Substitutions in a nanobody against an Onchocerca flexuosa leucine-rich repeat protein

The starting design was a 119-residue nanobody modelled against the disease resistance R13L4/SHOC-2-like LRR domain-containing protein of Onchocerca flexuosa, whose sequence here may represent a single domain. All structures and binding changes were computed, with a structure prediction model rating each variant's interface, and none was measured.

Target: MISRNLSHLKSFALCGDYFPNLTSTGLIALLRLQSLSELSLDYNSSVSNEVLEKITDNLPHLRLLSLAYAGSDATITEEVVMKIGKLKELQTLDVSSLAAITDSSLSTIVCGCSKLQIIRAHCCTYLGNEGVCSLTMLKNLEHVDLSGCLLVGIF

Starting nanobody: QVQLVESGGGLVQAGGTLKLSCAASGSIDAILSMAWYRQAPGKQRELVASITRDDIIDYADSVKGRFTISKDNAENTLYLRMNSLKPEDTAVYYCKAIIFSRGSVSVYWGQGTQVTVSS

Structure prediction before any mutation:
Amino acid sequence: MISRNLSHLKSFALCGDYFPNLTSTGLIALLRLQSLSELSLDYNSSVSNEVLEKITDNLPHLRLLSLAYAGSDATITEEVVMKIGKLKELQTLDVSSLAAITDSSLSTIVCGCSKLQIIRAHCCTYLGNEGVCSLTMLKNLEHVDLSGCLLVGIF
Amino acid sequence: QVQLVESGGGLVQAGGTLKLSCAASGSIDAILSMAWYRQAPGKQRELVASITRDDIIDYADSVKGRFTISKDNAENTLYLRMNSLKPEDTAVYYCKAIIFSRGSVSVYWGQGTQVTVSS
């Protein structure tokens, strides 16, 4: 049984620039795999507010979430991206190039995800110094990558 | 481009005192926070004390009242004064810093300094 075999899956990745037969509905069906601790959807244009809400509602024990260059400005909003803060076990987060990452949304995420060790936010064009300063709240932080964040200036 | 160098470790009798130093050098525009961590044999690395740019200080419960973290901004140097040392404090002590340099934020670690507390 395909569904029985997938019930033990700890890690899932569906990364890429384009999947013509994949929809947000198809992604949501896969997010019922409650055993997942690691999820990567980098460069996946089907990622949306609805997908992100299901990730944060259905997979509260995720340790890794990677959404680098996922979705679009029209499909992922600041309000919904803040819900990543509900993932209390998260250790690794990549939100590179998501326009929804701002000082406010990053601060909210960091406040909720107190176990973060690795954070990547390449080319988050609306992230500035106040969002960066929120990273000092993370006692377990080991790696930060903020390259290409043009509003990050002199402190 | 940034280097953290710890010093001040060594062998000390229980009840003794040590002062650790961590000097940050290289291309540094701002130090956002600095911290001391330690790792005993067979254990995971744990936070000992931290201090932010705005002087917000945090201590592990196991060292409160015995250890004091401080910094010298002019010398980019972090200190840990360790009083009333116990054998349980035996570990390699690491310096960590979150540093803004050349338009970017990065986390740096020192190589560590050994502290050994004998009974």
């Amino acid at each position: 049984m395909i569904s029985r075999n997938l019930s033990h899956l700890k890690s899932f990745a569906l990364c890429g620039d384009y999947f013509p037969n994949l929809t947000s509905t198809g992604l949501i069906a896969l997010l019922r795999l409650q055993s997942l601790s690691e999820l990567s959807l980098d460069y996946n244009s089907s990622v949306s507010n609805e997908v992100l809400e299901k990730i944060t509602d259905n997979l509260p024990h995720l340790r890794l979430l990677s959404l680098a260059y996922a979705g679009s400005d029209a499909t992922i909003t600041e309000e919904v991206v803040m819900k990543i803060g509900k993932l209390k076990e998260l250790q690794t987060l990549d939100v590179s190039s998501l326009a929804a990452i701002t000082d406010s949304s990053l601060s909210t995420i960091v406040c909720g995800c107190s176990k973060l060790q690795i954070i990547r936010a390449h080319c988050c064009t609306y992230l500035g110094n106040e969002g960066v300063c929120s990273l000092t709240m993370l006692k377990n932080l080991e790696h930060v990558d903020l390259s290409g964040c043009l509003l990050v200036g002199i402190f | 481009q940034v280097q953290l160098v710890e010093s001040g470790g060594g062998l000390v009798q229980a009840g003794g005192t040590l002062k650790l130093s961590c000097a940050a050098s290289g291309s540094i525009d701002a130090i956002l926070s600095m911290a001391w961590y330690r790792q005993a044999p067979g254990k995971q690395r744990e936070l000992v004390a931290s201090i932010t740019r705005d002087d917000i200080i945090d201590y592990a419960d196991s060292v409160k009242g015995r250890f004091t973290i401080s910094k010298d901004n002019a010398e980019n140097t972090l200190y840990l004064r360790m009083n009333s040392l116990k054998p349980e404090d035996t570990a390699v002590y690491y310096c960590k810093a979150i540093i803004f340099s050349r338009g970017s934020v990065s986390v740096y670690w020192g190589q560590g300094t050994q502290v050994t507390v004998s009974s």

Numbering is sequential along each chain, with no antibody scheme; residues numbered above 119 are the target's. The nanobody sat on the target's C-terminal stretch. In CDR1, Leu32 lay against Phe155 and Ser33 against Thr136. Framework Tyr37 hydrogen-bonded to the backbone of Lys139, which also met Leu47 and formed a salt bridge with CDR2's Asp58. In CDR3, Lys96 bonded to the Leu141 backbone, while Phe100, Val105 and Val107 covered largely hydrophobic surface. Each mutant was made from the reference, the best design so far, and was carried forward only if it did better.

F100M/V105M was predicted to diminish binding. Phe100 had rested on Val152, Gly153 and Phe155, and Val105 on Val132, Val144 and Leu146. Flexible methionines may have fitted these patches less well than a ring and a compact branched side chain, but the mutant could not be placed reliably.

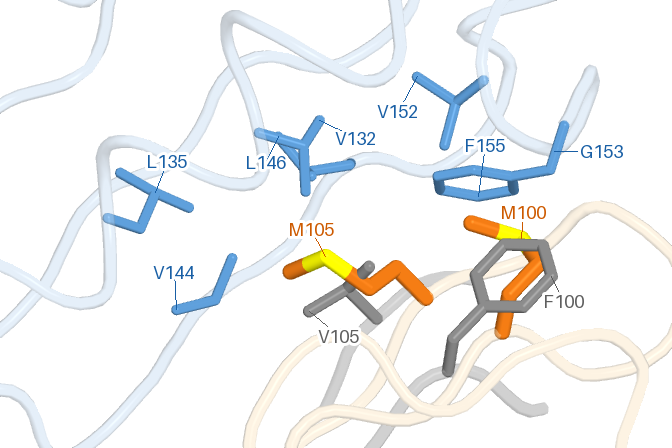
F100M/V105M near target Val132, Val144, Leu146, Val152 and Phe155, with old side chains gray, new ones orange and target residues blue. Only one of the repeated predictions is pictured each time, with dashes for its possible hydrogen bonds; the text counts only contacts that most of the models share.

With L32V/R53L, predicted affinity decreased. Leu32 had contacted Phe155, and Arg53 in CDR2 had grazed it. Shortening both may have left that ring less covered, although no dependable pose emerged to show it.

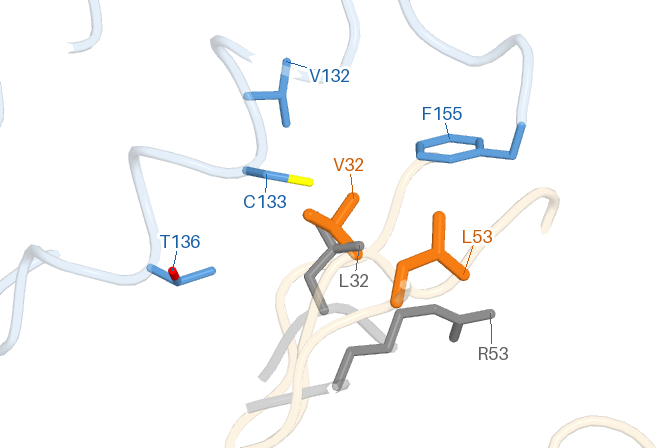
L32V/R53L beside target Val132, Cys133, Thr136 and Phe155.

I98L improved the modelled interface and became the reference. Ile98 in CDR3 had only brushed Leu135 and Leu141, whereas leucine settled against Leu135 and Thr136. Moving the branch point one carbon outward probably let the same hydrophobic bulk fit the target's helix more closely.

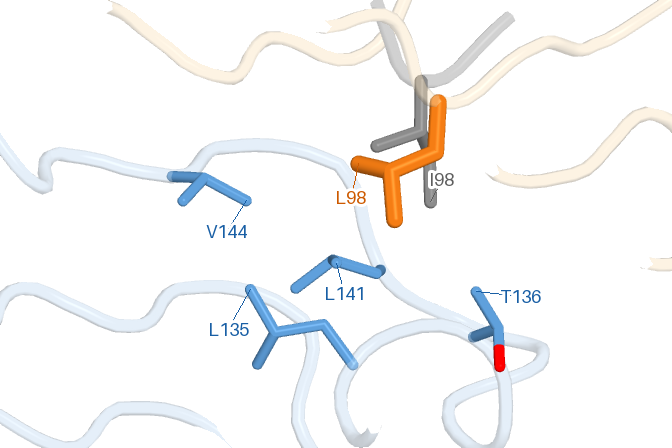
I98L with target Leu135, Thr136, Leu141 and Val144.

L32Q/F100W was predicted to destabilize the complex greatly. Both original residues had touched Phe155, and Phe100 also Gly153. A polar amide or an oversized ring could each have disturbed this nonpolar patch, but the pose was too uncertain to tell.

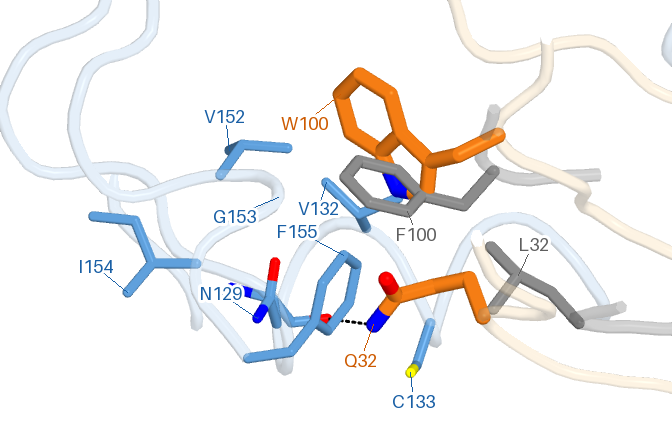
L32Q/F100W near target Val132, Val152, Gly153 and Phe155.

F100Y/S104N brought a large increase in predicted affinity and became the reference. Ser104 in CDR3 had made no lasting contact, but Asn104 hydrogen-bonded to Asp145 and to the backbone of Leu146 and Ser147, as suits an amide that both donates and accepts. Tyr100 lay on Val152 and Gly153, leaving Phe155.

The nanobody also repositioned. Leu32 reached Val132, Ser33 bonded to Thr136, and Tyr37 switched from the backbone of Lys139 to that of Thr136, while Leu47 and Asp58 let go of Lys139. Asn104 offered the more visible explanation, but neither substitution was tried alone.

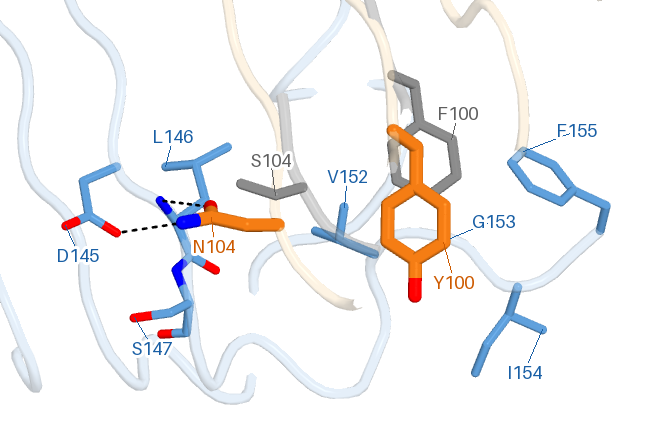
F100Y/S104N with target Asp145, Leu146, Ser147, Val152 and Gly153.

The modelled interface deteriorated sharply with A35M/I56S. Ala35 in CDR1 had just reached Thr136, methionine held no contact, and position 56 in CDR2 engaged the target in neither form. The nanobody moved, losing the Leu32 contact with Val132 and the Ser33 and Tyr37 bonds to Thr136. Tyr37 and Leu47 returned to their starting contacts with Lys139, and Ser50 bonded to it too.

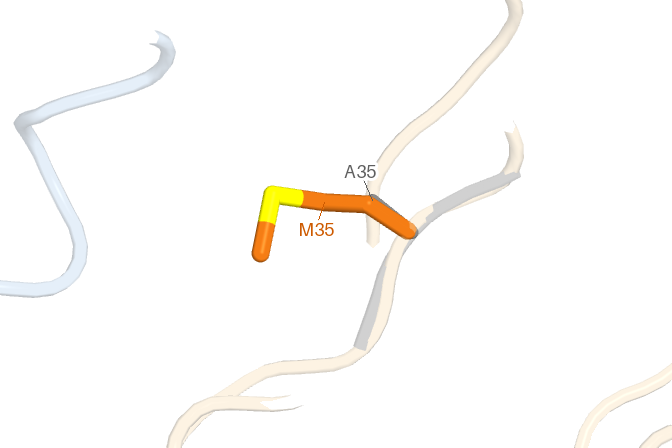
A35M, with the old binder laid onto the new pose and no target residue close enough to draw.

I56S alone was predicted to diminish binding greatly. Again neither side chain engaged the target, yet the same Val132 and Thr136 contacts gave way to Lys139 contacts. Direct interactions did not explain this; isoleucine may have supported the shape of CDR2.

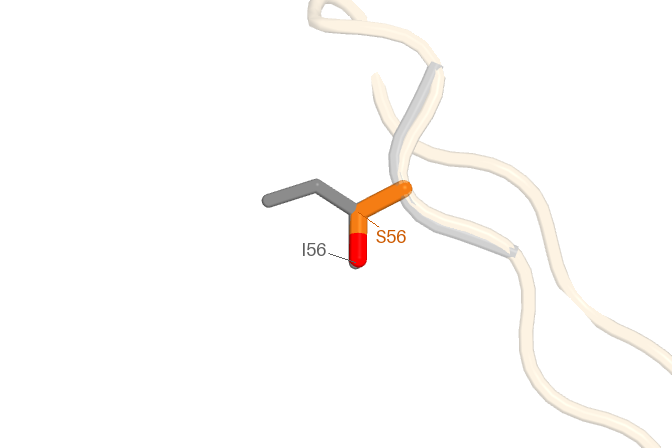
I56S, with the old binder laid onto the new pose and no target residue near enough to show.

S33A/I56S lowered predicted affinity. Lacking a hydroxyl, Ala33 could not bond to Thr136 and only skimmed it and Cys133, while Tyr37 lost a bond to the Met137 backbone. Ser56 remained out of contact. Why the pair cost less than I56S alone was unclear.

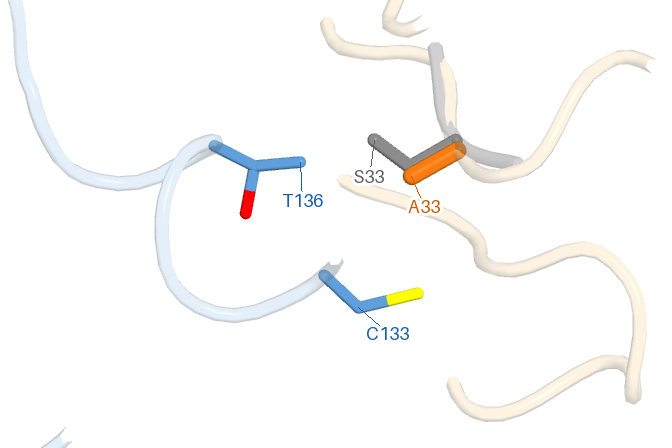
S33A beside target Cys133 and Thr136.

A35M/S106Y was predicted to destabilize the complex strongly. Met35 lost alanine's light touch on Thr136, and neither serine nor tyrosine at CDR3 position 106 engaged the target. The nanobody again slid toward Lys139, and a new Arg53 bond to the Phe155 backbone did not make up for the losses at Val132 and Thr136.

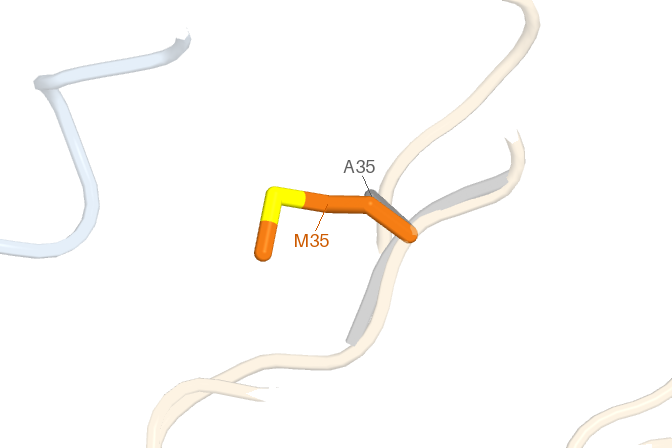
A35M, with the old binder overlaid on the new pose and no target residue within drawing range.

With A35M by itself, the modelled interface deteriorated greatly as well. Methionine grazed Lys139 instead of Thr136, and the same kind of displacement followed. Position 35 apparently had too little room for a long side chain when the nanobody sat against the helix.

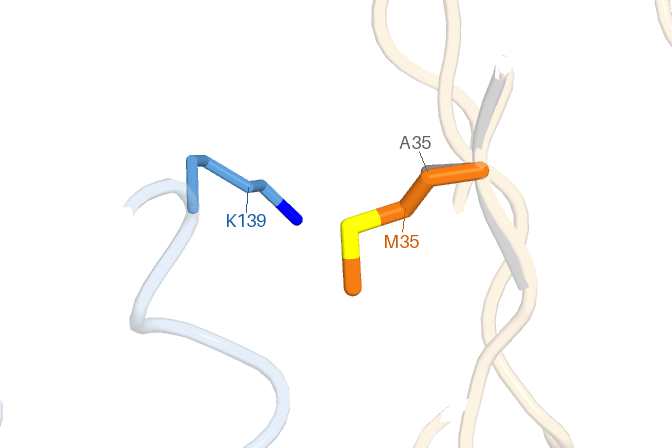
A35M near target Lys139, with the old binder laid onto the new pose.

Predicted affinity fell steeply with K96G/S106Y. In the reference, Lys96 lay against Thr136 and bonded to the backbone of Leu135, Thr136 and Leu138, whereas Ser106 had no stable partner. The model found no convincing placement for the mutant.

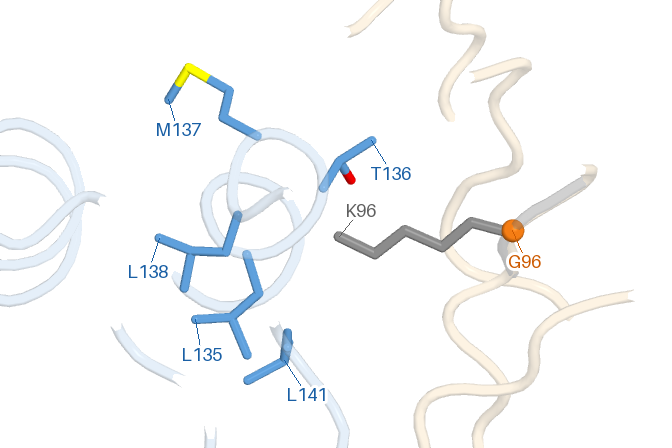
K96G laid onto the earlier design's pose, with target Leu135, Thr136, Met137, Leu138 and Leu141.

K96G alone also caused a large decrease in predicted affinity and left the pose unresolved. Lysine's ammonium group suits the exposed carbonyls at the end of a helix, so glycine probably removed an anchor, and may also have loosened the base of CDR3.

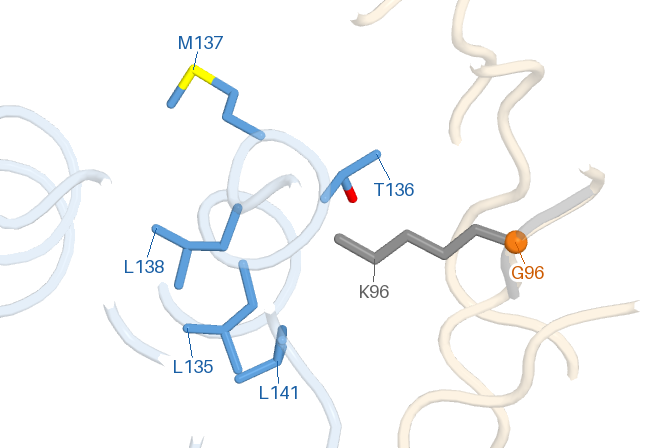
K96G on the earlier design's pose, beside target Leu135 to Leu138 and Leu141.

N104T/V107I was predicted to diminish binding substantially. Ile107 kept valine's contacts from Leu141 through Val144, but Thr104 lost all of asparagine's, and the nanobody shifted from its Thr136 bonds toward Lys139. A shorter reach at 104 was the likelier cause, though the substitutions were not separated.

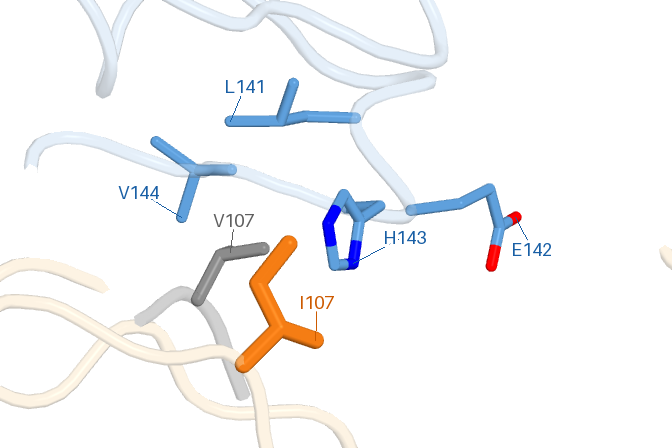
V107I with target Leu141, Glu142, His143 and Val144.

Under R53Q/L98I, the modelled interface deteriorated markedly. Arg53 now lay against Phe155, which glutamine hardly reached, and Ile98 kept Thr136 but lost Leu135. The Thr136 hydrogen bonds from Ser33 and Tyr37 again yielded to Lys139 contacts. This agreed with the earlier preference for leucine at 98, though Gln53 may have contributed.

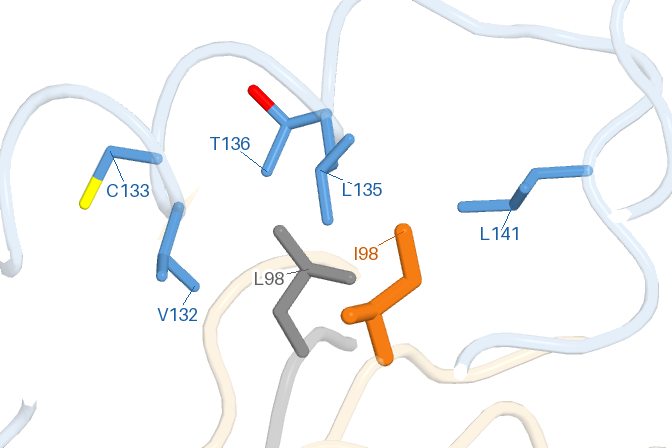
L98I with target Val132, Cys133, Leu135, Thr136 and Leu141.

S33I was predicted to destabilize the complex greatly. Isoleucine still touched Thr136 but could not hydrogen-bond through its side chain. The nanobody moved, and Tyr37 left the Thr136 and Met137 backbone. The Asp58 salt bridge to Lys139 returned without compensating.

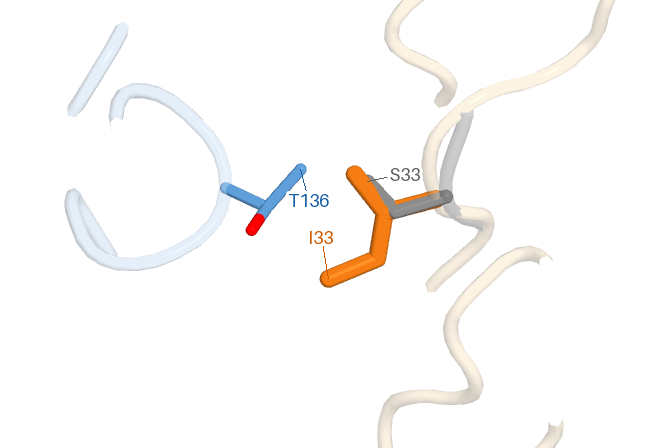
S33I beside target Thr136, with the old binder laid onto the new pose.

S33A alone reduced predicted affinity sharply. Alanine only grazed Cys133 and Thr136, and Asn104 lost its side-on contact with Leu146. Since smaller and larger nonpolar residues both fared poorly, the serine hydroxyl probably mattered. The milder loss with S33A/I56S remained unexplained.

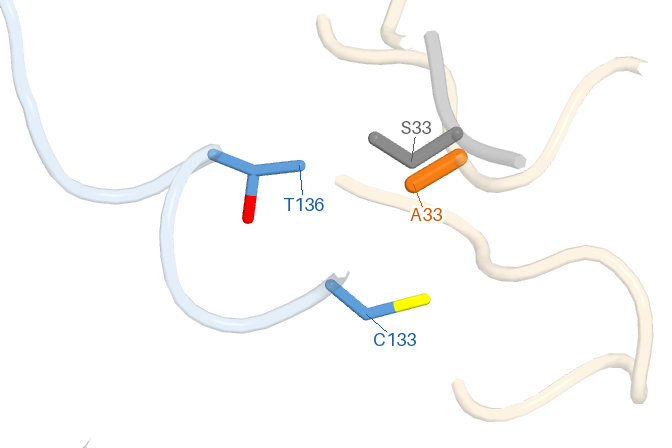
S33A with target Cys133 and Thr136.

N104L was predicted to diminish binding greatly. Leucine, similar in size to asparagine but nonpolar, lost the hydrogen bonds to Asp145, Leu146 and Ser147 and only brushed Ser147. The nanobody drifted back toward Lys139. Together with the serine and threonine variants, this suggested that the site needed both the reach and the polarity of an amide.

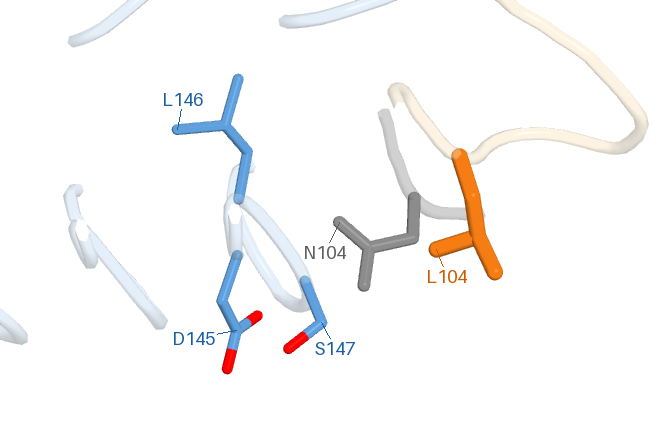
N104L with target Asp145, Leu146 and Ser147.

The best design overall carried I98L/F100Y/S104N. Its predicted affinity was far above that of the starting design, and its interface was modelled with confidence.

Final nanobody: QVQLVESGGGLVQAGGTLKLSCAASGSIDAILSMAWYRQAPGKQRELVASITRDDIIDYADSVKGRFTISKDNAENTLYLRMNSLKPEDTAVYYCKALIYSRGNVSVYWGQGTQVTVSS

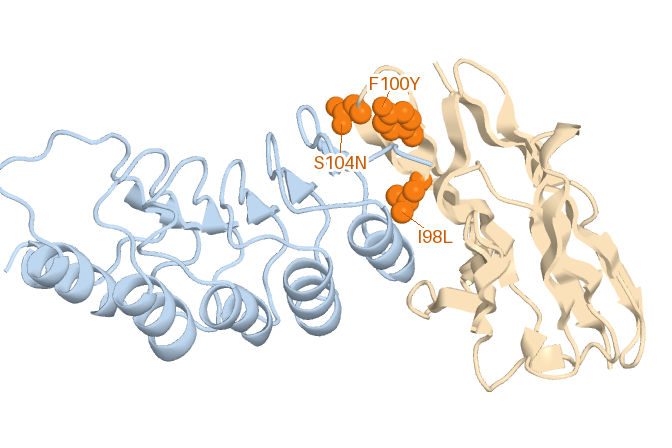
The final complex, with the target pale blue, the binder pale orange and side chains that differ from the start as orange spheres.

The predictions favored a binder with polar anchors at two places on this target. At the helix around Thr136, they favored a small hydroxyl at binder position 33 and a lysine at 96 to meet the backbone, joined by Tyr37. At the Asp145 to Ser147 segment, they favored asparagine at 104.

Around these anchors, the favored side chains were closely fitting and mostly hydrophobic: leucine at 98 against Leu135, Leu32 and Arg53 on Phe155, tyrosine at 100 over Val152 and Gly153, and valines at 105 and 107 around Val132, Leu146 and the Leu141 to Val144 stretch. Of these, only position 98 was varied alone.

The predictions argued against nonpolar residues at 33 or 104, glycine at 96, methionine's bulk at 35, and serine for Ile56 despite its lack of target contact. They also disfavored trading the Thr136 hydrogen bonds for extra contacts with Lys139, an exchange that repeatedly accompanied large losses in predicted affinity.